Side-chain choices for an antibody Fv against a shikimate dehydrogenase family protein

This site posed a mixed chemical problem: a helical patch of small, fairly nonpolar side chains lay beside loops carrying a lysine, threonine hydroxyls and exposed backbone. Covering nonpolar surface is generally favorable, but covering polar groups strips away their water, and an antibody here had to deal with both at once. The target was a shikimate dehydrogenase family protein from Actinomycetes, possibly just one domain of it, and the binder was a 232-residue Fv. All structures and binding outcomes here were computed, not measured.

Target sequence: MTGPDISGTTRLYAVLGDPVAQVRAPGLLNPLFARLGTDAVVVPVHVRPDGLAEVVRGLMRAGNVDGLLVTVPHKAAVCALVDELGPTAAVTGTANAVRRRVDGRLYAENFDGLGFVRGQQAADETE

Starting Fv: VH: EVQLVQSGAEVKKPGSSVKVSCKASGYTLSDSIISWVRQAPGQGLEWMGVIDPELGVTNYAQKFQGRVTITADESTSTAYMELSSLRSEDTAVYYCARKELNRSASESYWGQGTLVTVSS VL: NFMLTQPHSVSESPGKTVTISCTRSSGSISSYGVQWYQQRPGSAPTTVIYENSKRPSGVPDRFSGSIDSSSNSASLTISGLKTEDEADYYCQSFDSSARELVFGGGTKLTVL

Co-folded model of the target and the binder:
């Protein structure tokens, strides 16, 4: 068995953490993408706190990056790096996901990982 | 599926503290955002605060600042709410609530409630 | 800081339609999604509407929610009223300046 079949059409999701060896999202979501025939991959990205702003801004400027998952220790700091917070993130001061809105503004909120992906797939069904 | 089971009813004297527990079963607490809401007898719902259990980050309603402490123990999947300097007007049913974030599921799960009675 | 004002009580006959209002005293009702909760006597609340107008799985489509920016209010509408709809109903919004969830005072619905 080889790894995921990645091409220039593959949608990228990054899970940002420090450290990232223990993060569960790639092991849960990448098999789901394969099962559903979704051309996407979740990649762990090890980011130190002092690099978080640059990585978030850089990744979300990439046209094939559809979203970020955010874990320890970045869930609080990421809230200051987006244009809007959803109601849960606004009340807690923490977020576990970042996505780009249709107008290009960054939005952060708290989703479970399956719910975040399902939300993106529903938005893409009309393509 | 998440179920939230709260500790039993308590009777407290004014000036004391109470610590209510909220145990998540069938799911990991750190994957949830937990709010605490209370309801005095015959009254409406009042938000007290919230915790992100993964980081231990909290936010409290201004009314309860200095009296409320919300914590979580990931190893036991249990959140706690402690309210100090109790007064008779703190007599209420205390609820924990998990925000359901899945688009295809119910928006929230609530514990069964814990009656705390403050009387002299 | 703002308040969410609901009527104290409403009543209506089975089969009819009732609307429960939720008026925000300051700031825009449309800035964040409005939730609606149903609480039957002796029970914990349950969500019947989230994000202004969305229904959780299992909530019948006779429950609907809406926003009216001109009156700065949200509404919960229940059509085809049944006796099991008799409950207290609370709206809830978010106060971004205080970073607090705010509940309306609640409305007791009686089905006669």

Residues were numbered sequentially along each chain, without an antibody numbering scheme. Each variant was made from, and compared with, the reference, meaning the best design up to that point.

1. Light-chain p.Arg99Pro, in CDR-L3, scored far below the starting reference. The arginine had donated a hydrogen bond to the backbone of target Ala90, in the helical patch. Proline has no donor to offer and also restricts the loop's shape, so either effect could have been responsible. The variant could not be placed reliably on the target, which left its new contacts unknown.

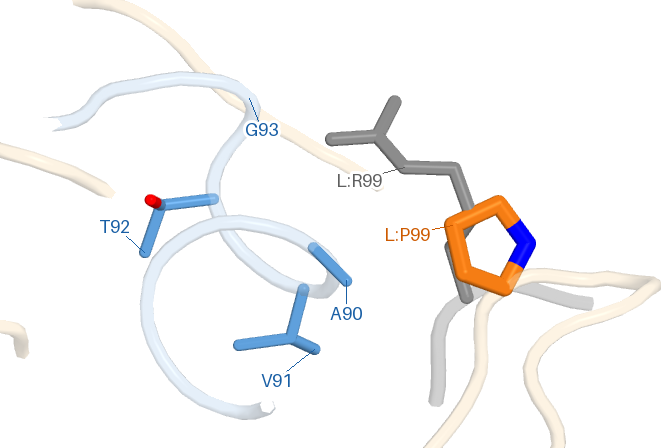
Light-chain p.Arg99Pro is shown near target Ala90, Val91, Thr92 and Gly93, with the old side chain gray, the new one orange and the target residues blue. Throughout, dashed lines are the polar contacts of just the one model drawn; only those that persist from model to model count as bonds in the text.

2. At the same position, light-chain p.Arg99Glu also scored far below the reference. Again, no trustworthy binding arrangement emerged. Glutamate is flexible, but its carboxylate cannot donate a hydrogen bond to the carbonyl of target Ala90. Since proline and glutamate shared that limitation, loss of the donor was the simplest reading of both results.

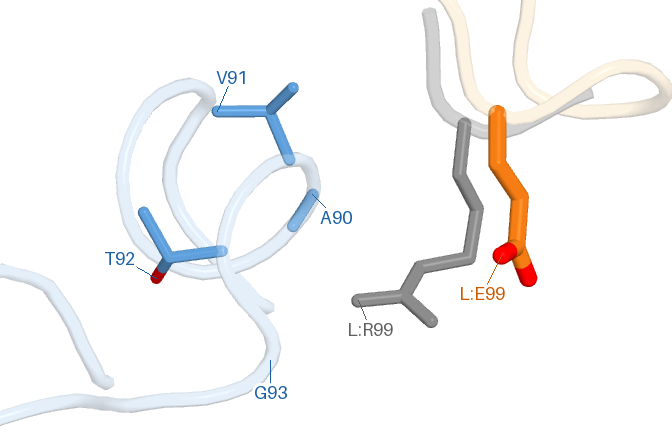
Light-chain p.Arg99Glu is overlaid on the earlier design's pose, beside target Ala90, Val91, Thr92 and Gly93.

3. With heavy-chain p.Asp52Ile in CDR-H2, the design scored far below the reference. The aspartate had formed a salt bridge with target Lys75 while hydrogen bonding to and resting against target Thr94. Isoleucine can make neither polar interaction, which probably explained the drop, although the modelled complex was too uncertain to show what it did instead.

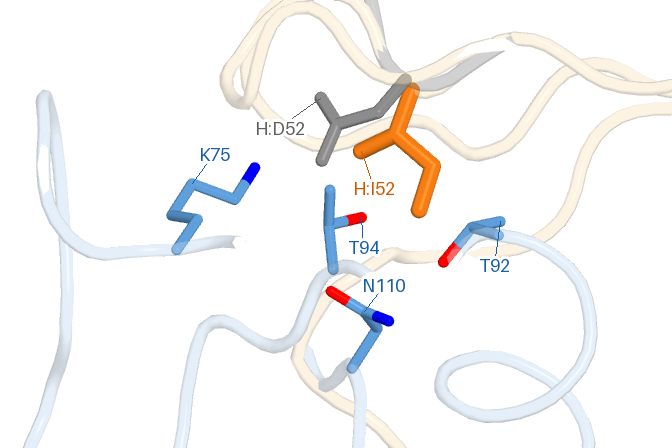
Heavy-chain p.Asp52Ile is overlaid on the earlier design's pose, with target Lys75, Thr92, Thr94 and Asn110.

4. Combining heavy-chain p.Val50Lys, p.Asp52Trp and p.Arg103Val gave a variant that scored far below the reference. Heavy-chain Val50 had sat against target Val91 and Thr92, and heavy-chain Asp52 had held target Lys75 and Thr94. In CDR-H3, heavy-chain Arg103 had touched target Gly119, close to the like charge of target Arg99. No dependable placement was found for the variant. Any relief of that repulsion was plausibly outweighed by the lost salt bridge or by putting a charge against nonpolar surface, but the mutations could not be judged separately.

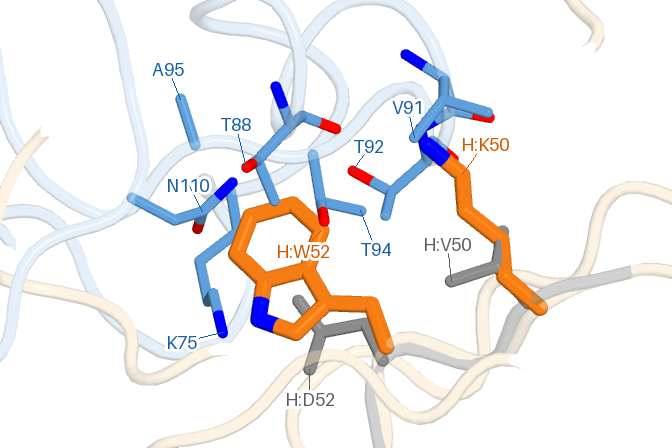
Heavy-chain p.Asp52Trp and p.Val50Lys are overlaid on the earlier design's pose, near target Lys75, Val91, Thr92 and Thr94.

5. Heavy-chain p.Leu55Glu, in CDR-H2, scored above the reference and was carried forward. Leucine had simply leaned on target Val72 and Lys75. Glutamate kept those contacts, reached target Pro73 and Thr94, and accepted a hydrogen bond from the backbone of target Lys75. It apparently suited this loop because its methylene groups could still pack while its carboxylate satisfied a backbone NH.

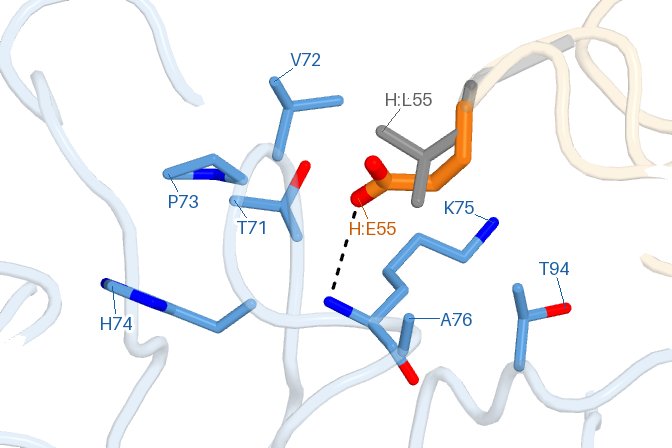
Heavy-chain p.Leu55Glu is shown with target Thr71 through Ala76 and Thr94.

6. Heavy-chain p.Val50Leu scored far below the new reference. Like valine, leucine lay against target Val91 and Thr92, but the heavy-chain framework residue Trp47 lost its contact with target Val91. The longer side chain may have held the helix away from its other partner. In a closely fitted spot, one extra carbon can matter even when the chemistry is unchanged.

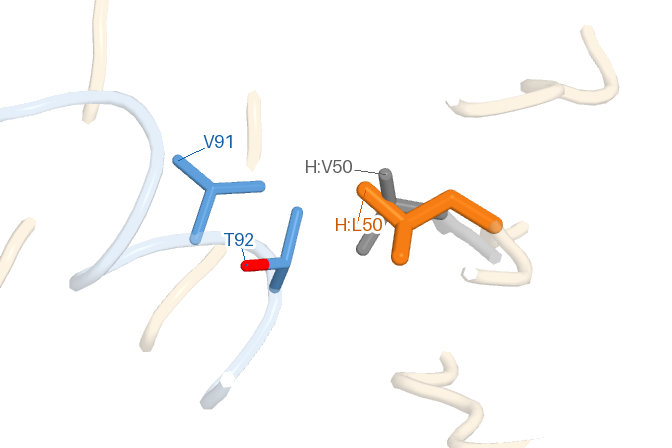
Heavy-chain p.Val50Leu is shown beside target Val91 and Thr92.

7. The CDR-H2 variant carrying heavy-chain p.Glu54Trp scored below the reference. Tryptophan preserved the contact with target Val72 but gave up the salt bridge to target Lys75, and neighboring heavy-chain Glu55 no longer touched target Val72. Added aromatic surface seemed a poor trade for a charge partner next to the lysine.

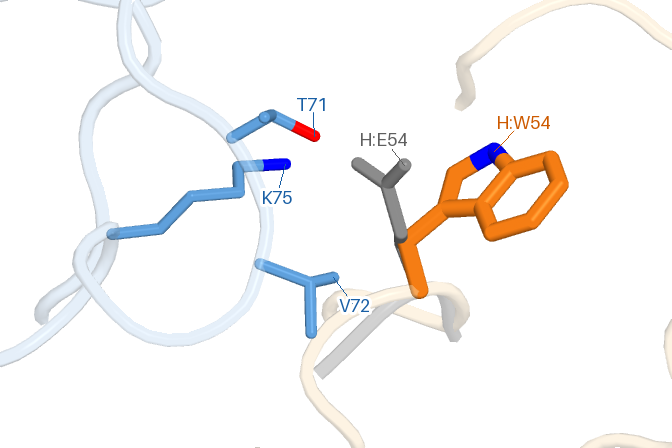
Heavy-chain p.Glu54Trp is shown with target Thr71, Val72 and Lys75.

8. In CDR-H1, heavy-chain p.Ile33His scored above the reference and was kept alongside heavy-chain Glu55. Isoleucine had offered only nonpolar contact to target Thr88 and Thr92. Histidine stayed against target Thr92 and hydrogen bonded to both it and target Thr94, suggesting that a polar ring matched these threonines better. CDR-H3 also gained contacts, with heavy-chain Leu101 meeting target Asp112 and heavy-chain Asn102 meeting target Phe111.

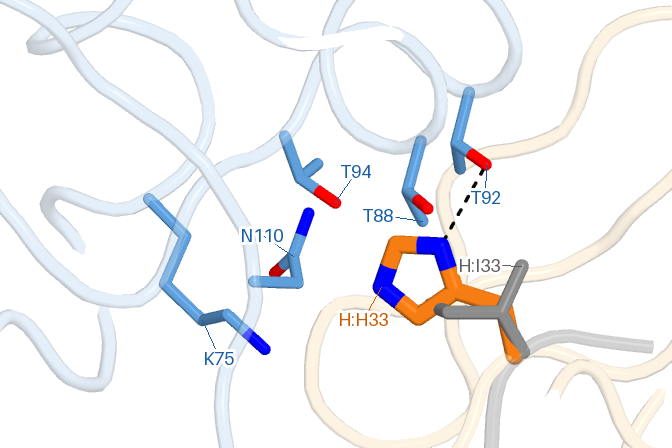
Heavy-chain p.Ile33His is shown among target Lys75, Thr88, Thr92, Thr94 and Asn110.

9. Introducing heavy-chain p.Glu55Trp produced a variant that scored far below the reference. The glutamate had been hydrogen bonding to the backbone of target His74 and Lys75, whereas tryptophan only rested on target Val72 and Pro73. The hydrogen bond from heavy-chain His33 to target Thr92 disappeared too, as did the CDR-H3 contacts with target Phe111 and Asp112. The bulky ring, unable to replace the carboxylate as an acceptor, probably disturbed the wider fit as well.

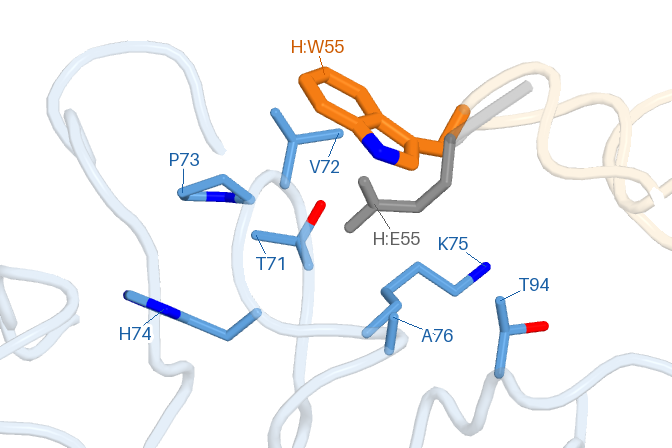
Heavy-chain p.Glu55Trp is shown near target Val72, Pro73, His74 and Lys75.

10. Together, heavy-chain p.Lys99Ile and p.Asn102Gly and light-chain p.Glu100Arg scored about level with the reference, which stayed in place. In CDR-H3, isoleucine only grazed target Thr88, as lysine had. Glycine gave up the asparagine's hydrogen bond to target Glu109 and its packing against target Phe111, leaving faint contact with target Asn110 and Phe111. The new CDR-L3 arginine brushed target Val91, where glutamate had made no lasting contact. Elsewhere, light-chain Tyr32 and Phe94 gained target Pro87 and heavy-chain His33 gained target Asn110, while contacts with target Ala90, Val91 and Asp112 were lost. These changes may have roughly cancelled.

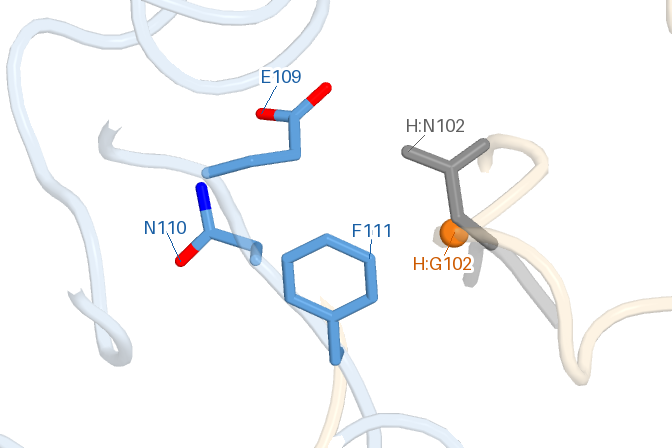
Heavy-chain p.Asn102Gly is shown with target Glu109, Asn110 and Phe111.

11. The combination of heavy-chain p.Val50Ile, p.Glu55Tyr and p.Lys99Leu scored far below the reference. Isoleucine kept the contacts with target Val91 and Thr92, while leucine lost the lysine's slight touch on target Thr88. Tyrosine lay against target Pro73, Lys75, Ala76 and Thr94, but it bonded to the backbone of target Pro73 in place of His74 and Lys75. Heavy-chain Asp52 and Leu101 also stopped packing against target Thr94 and Asp112, respectively. Earlier single mutations made both the larger residue at heavy-chain position 50 and the missing glutamate plausible causes, though neither was isolated here.

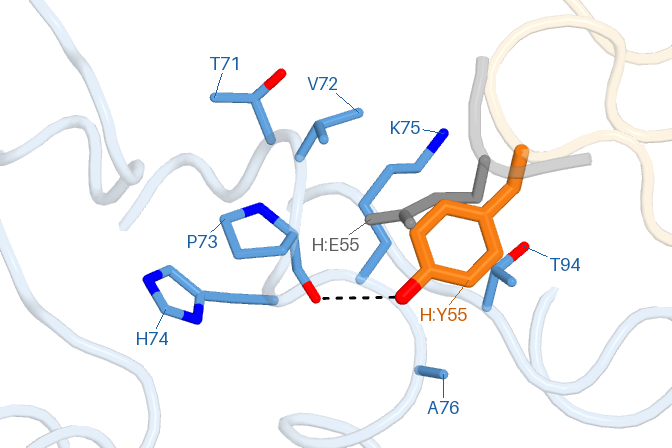
Heavy-chain p.Glu55Tyr is shown near target Pro73, His74, Lys75, Ala76 and Thr94.

12. On its own, light-chain p.Glu100Arg scored about the same as the reference and was not retained. Glutamate had made no persistent contact, and arginine only skimmed target Val91. Light-chain Phe94 traded target Ala90 and Val91 for Pro87 and Thr88, and light-chain Tyr32 picked up target Pro87. The aromatic contacts thus seemed to shift along the helix without a net benefit.

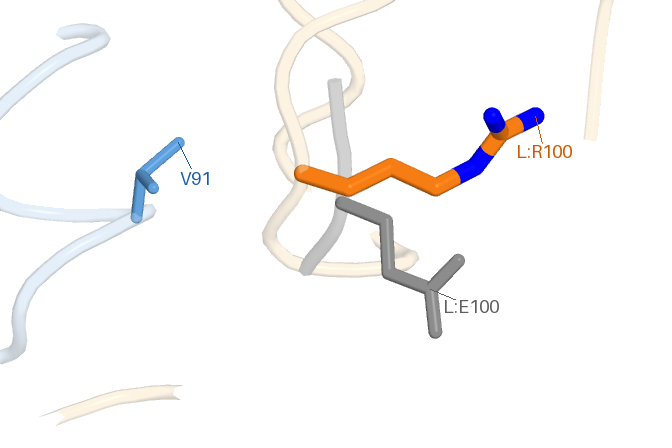
Light-chain p.Glu100Arg is shown beside target Val91.

13. Heavy-chain p.Glu54Asn scored below the reference. Glutamate had hydrogen bonded to target Thr71, touched target Val72 and paired with target Lys75. The shorter, neutral asparagine reached only the lysine, through packing and a hydrogen bond. Heavy-chain Glu55 gained a bond to the backbone of target Ala76, but heavy-chain His33 lost its bond to target Thr92. Taken with the tryptophan result, this suggested that the negative charge mattered and that polarity alone was not enough.

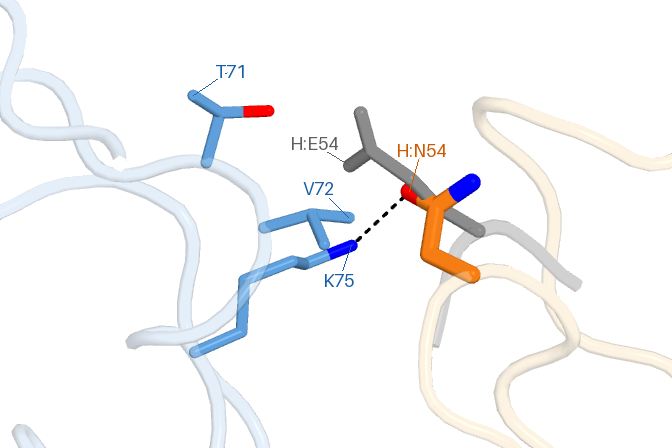
Heavy-chain p.Glu54Asn is shown with target Thr71, Val72 and Lys75.

14. A variant with heavy-chain p.Lys99Ile, p.Asn102Gly and p.Glu107Leu, all in CDR-H3, scored above the reference, and all three mutations were carried forward. Isoleucine settled against target Thr88, which lysine had hardly reached. Glycine replaced the asparagine's contacts with target Glu109 and Phe111 with a backbone-to-backbone hydrogen bond to target Asn110. Heavy-chain Ala105 and light-chain Phe94 both gained contact with target Pro87. Variant 10 had shared the first two mutations without a gain, so the leucine may have helped indirectly, perhaps through loop shape. However, neither residue at heavy-chain position 107 steadily touched the target, so the contacts did not explain its role, and the credit belonged to the combination.

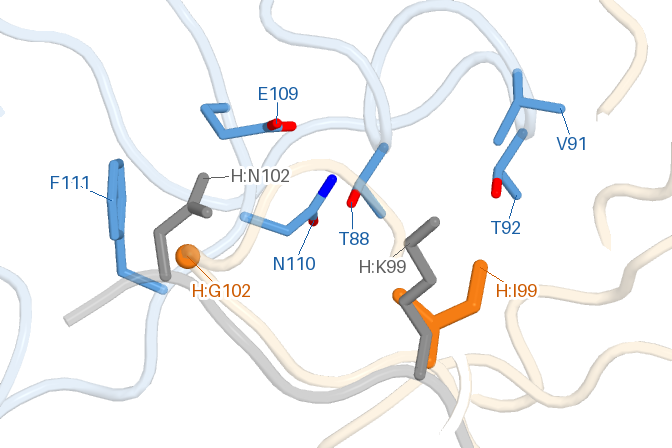
Heavy-chain p.Asn102Gly and p.Lys99Ile are shown near target Thr88, Glu109, Asn110 and Phe111.

15. Heavy-chain p.Thr28Gly, in CDR-H1, scored roughly even with the reference and was not kept. Neither residue had a stable contact with the target. Heavy-chain His33 gained a hydrogen bond to target Thr94 while heavy-chain Glu54 lost one to target Thr71, consistent with a peripheral change of little net effect.

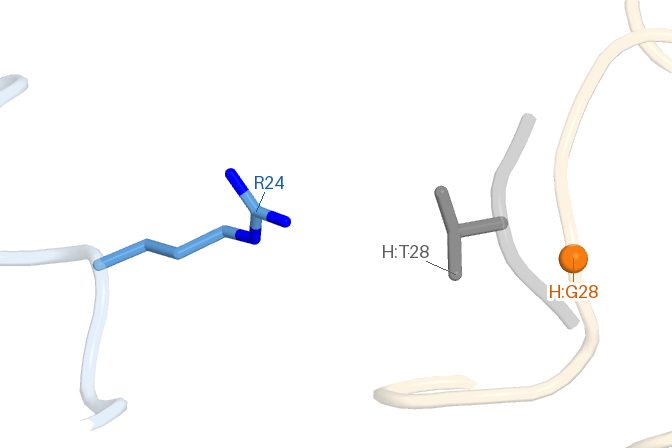
Heavy-chain p.Thr28Gly is shown with target Arg24.

The best design overall was variant 14, carrying heavy-chain p.Ile33His, p.Leu55Glu, p.Lys99Ile, p.Asn102Gly and p.Glu107Leu with an unchanged light chain. It scored far above the start in predicted binding, and its interface was modelled with confidence.

Final Fv: VH: EVQLVQSGAEVKKPGSSVKVSCKASGYTLSDSHISWVRQAPGQGLEWMGVIDPEEGVTNYAQKFQGRVTITADESTSTAYMELSSLRSEDTAVYYCARIELGRSASLSYWGQGTLVTVSS VL: NFMLTQPHSVSESPGKTVTISCTRSSGSISSYGVQWYQQRPGSAPTTVIYENSKRPSGVPDRFSGSIDSSSNSASLTISGLKTEDEADYYCQSFDSSARELVFGGGTKLTVL

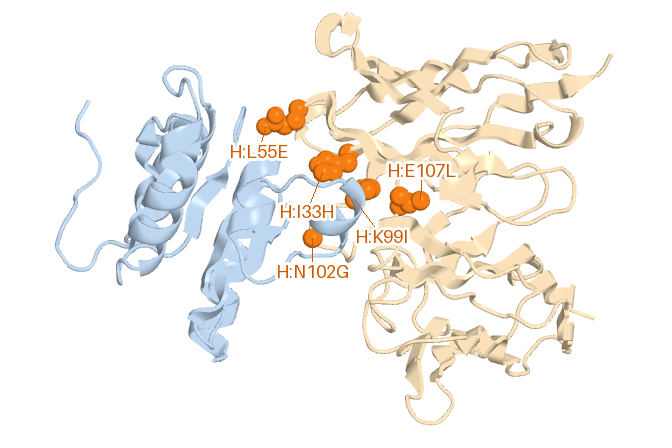
The whole final complex is shown with the target pale blue, the binder pale orange and the side chains that differ from the start as orange spheres.

At the target's lysine-bearing loop, the predictions favored an acidic CDR-H2: heavy-chain Asp52 and Glu54 to pair with target Lys75, and heavy-chain Glu55 to accept hydrogen bonds from the loop's backbone. At the helix, they favored a compact heavy-chain Val50, with heavy-chain Trp47 against target Val91, a hydrogen-bonding heavy-chain His33 by target Thr92, and light-chain Arg99 as a donor to the backbone. Light-chain Tyr32 and Phe94 supplied aromatic packing, though neither was varied. In CDR-H3, heavy-chain Ile99, Gly102 and Leu107 were favored as a set, with nonpolar contact at target Thr88 and backbone pairing at target Asn110. The changes to avoid, according to the predictions, were replacing any of those CDR-H2 acids with a neutral or bulky residue, enlarging heavy-chain Val50, and removing the donor at light-chain position 99.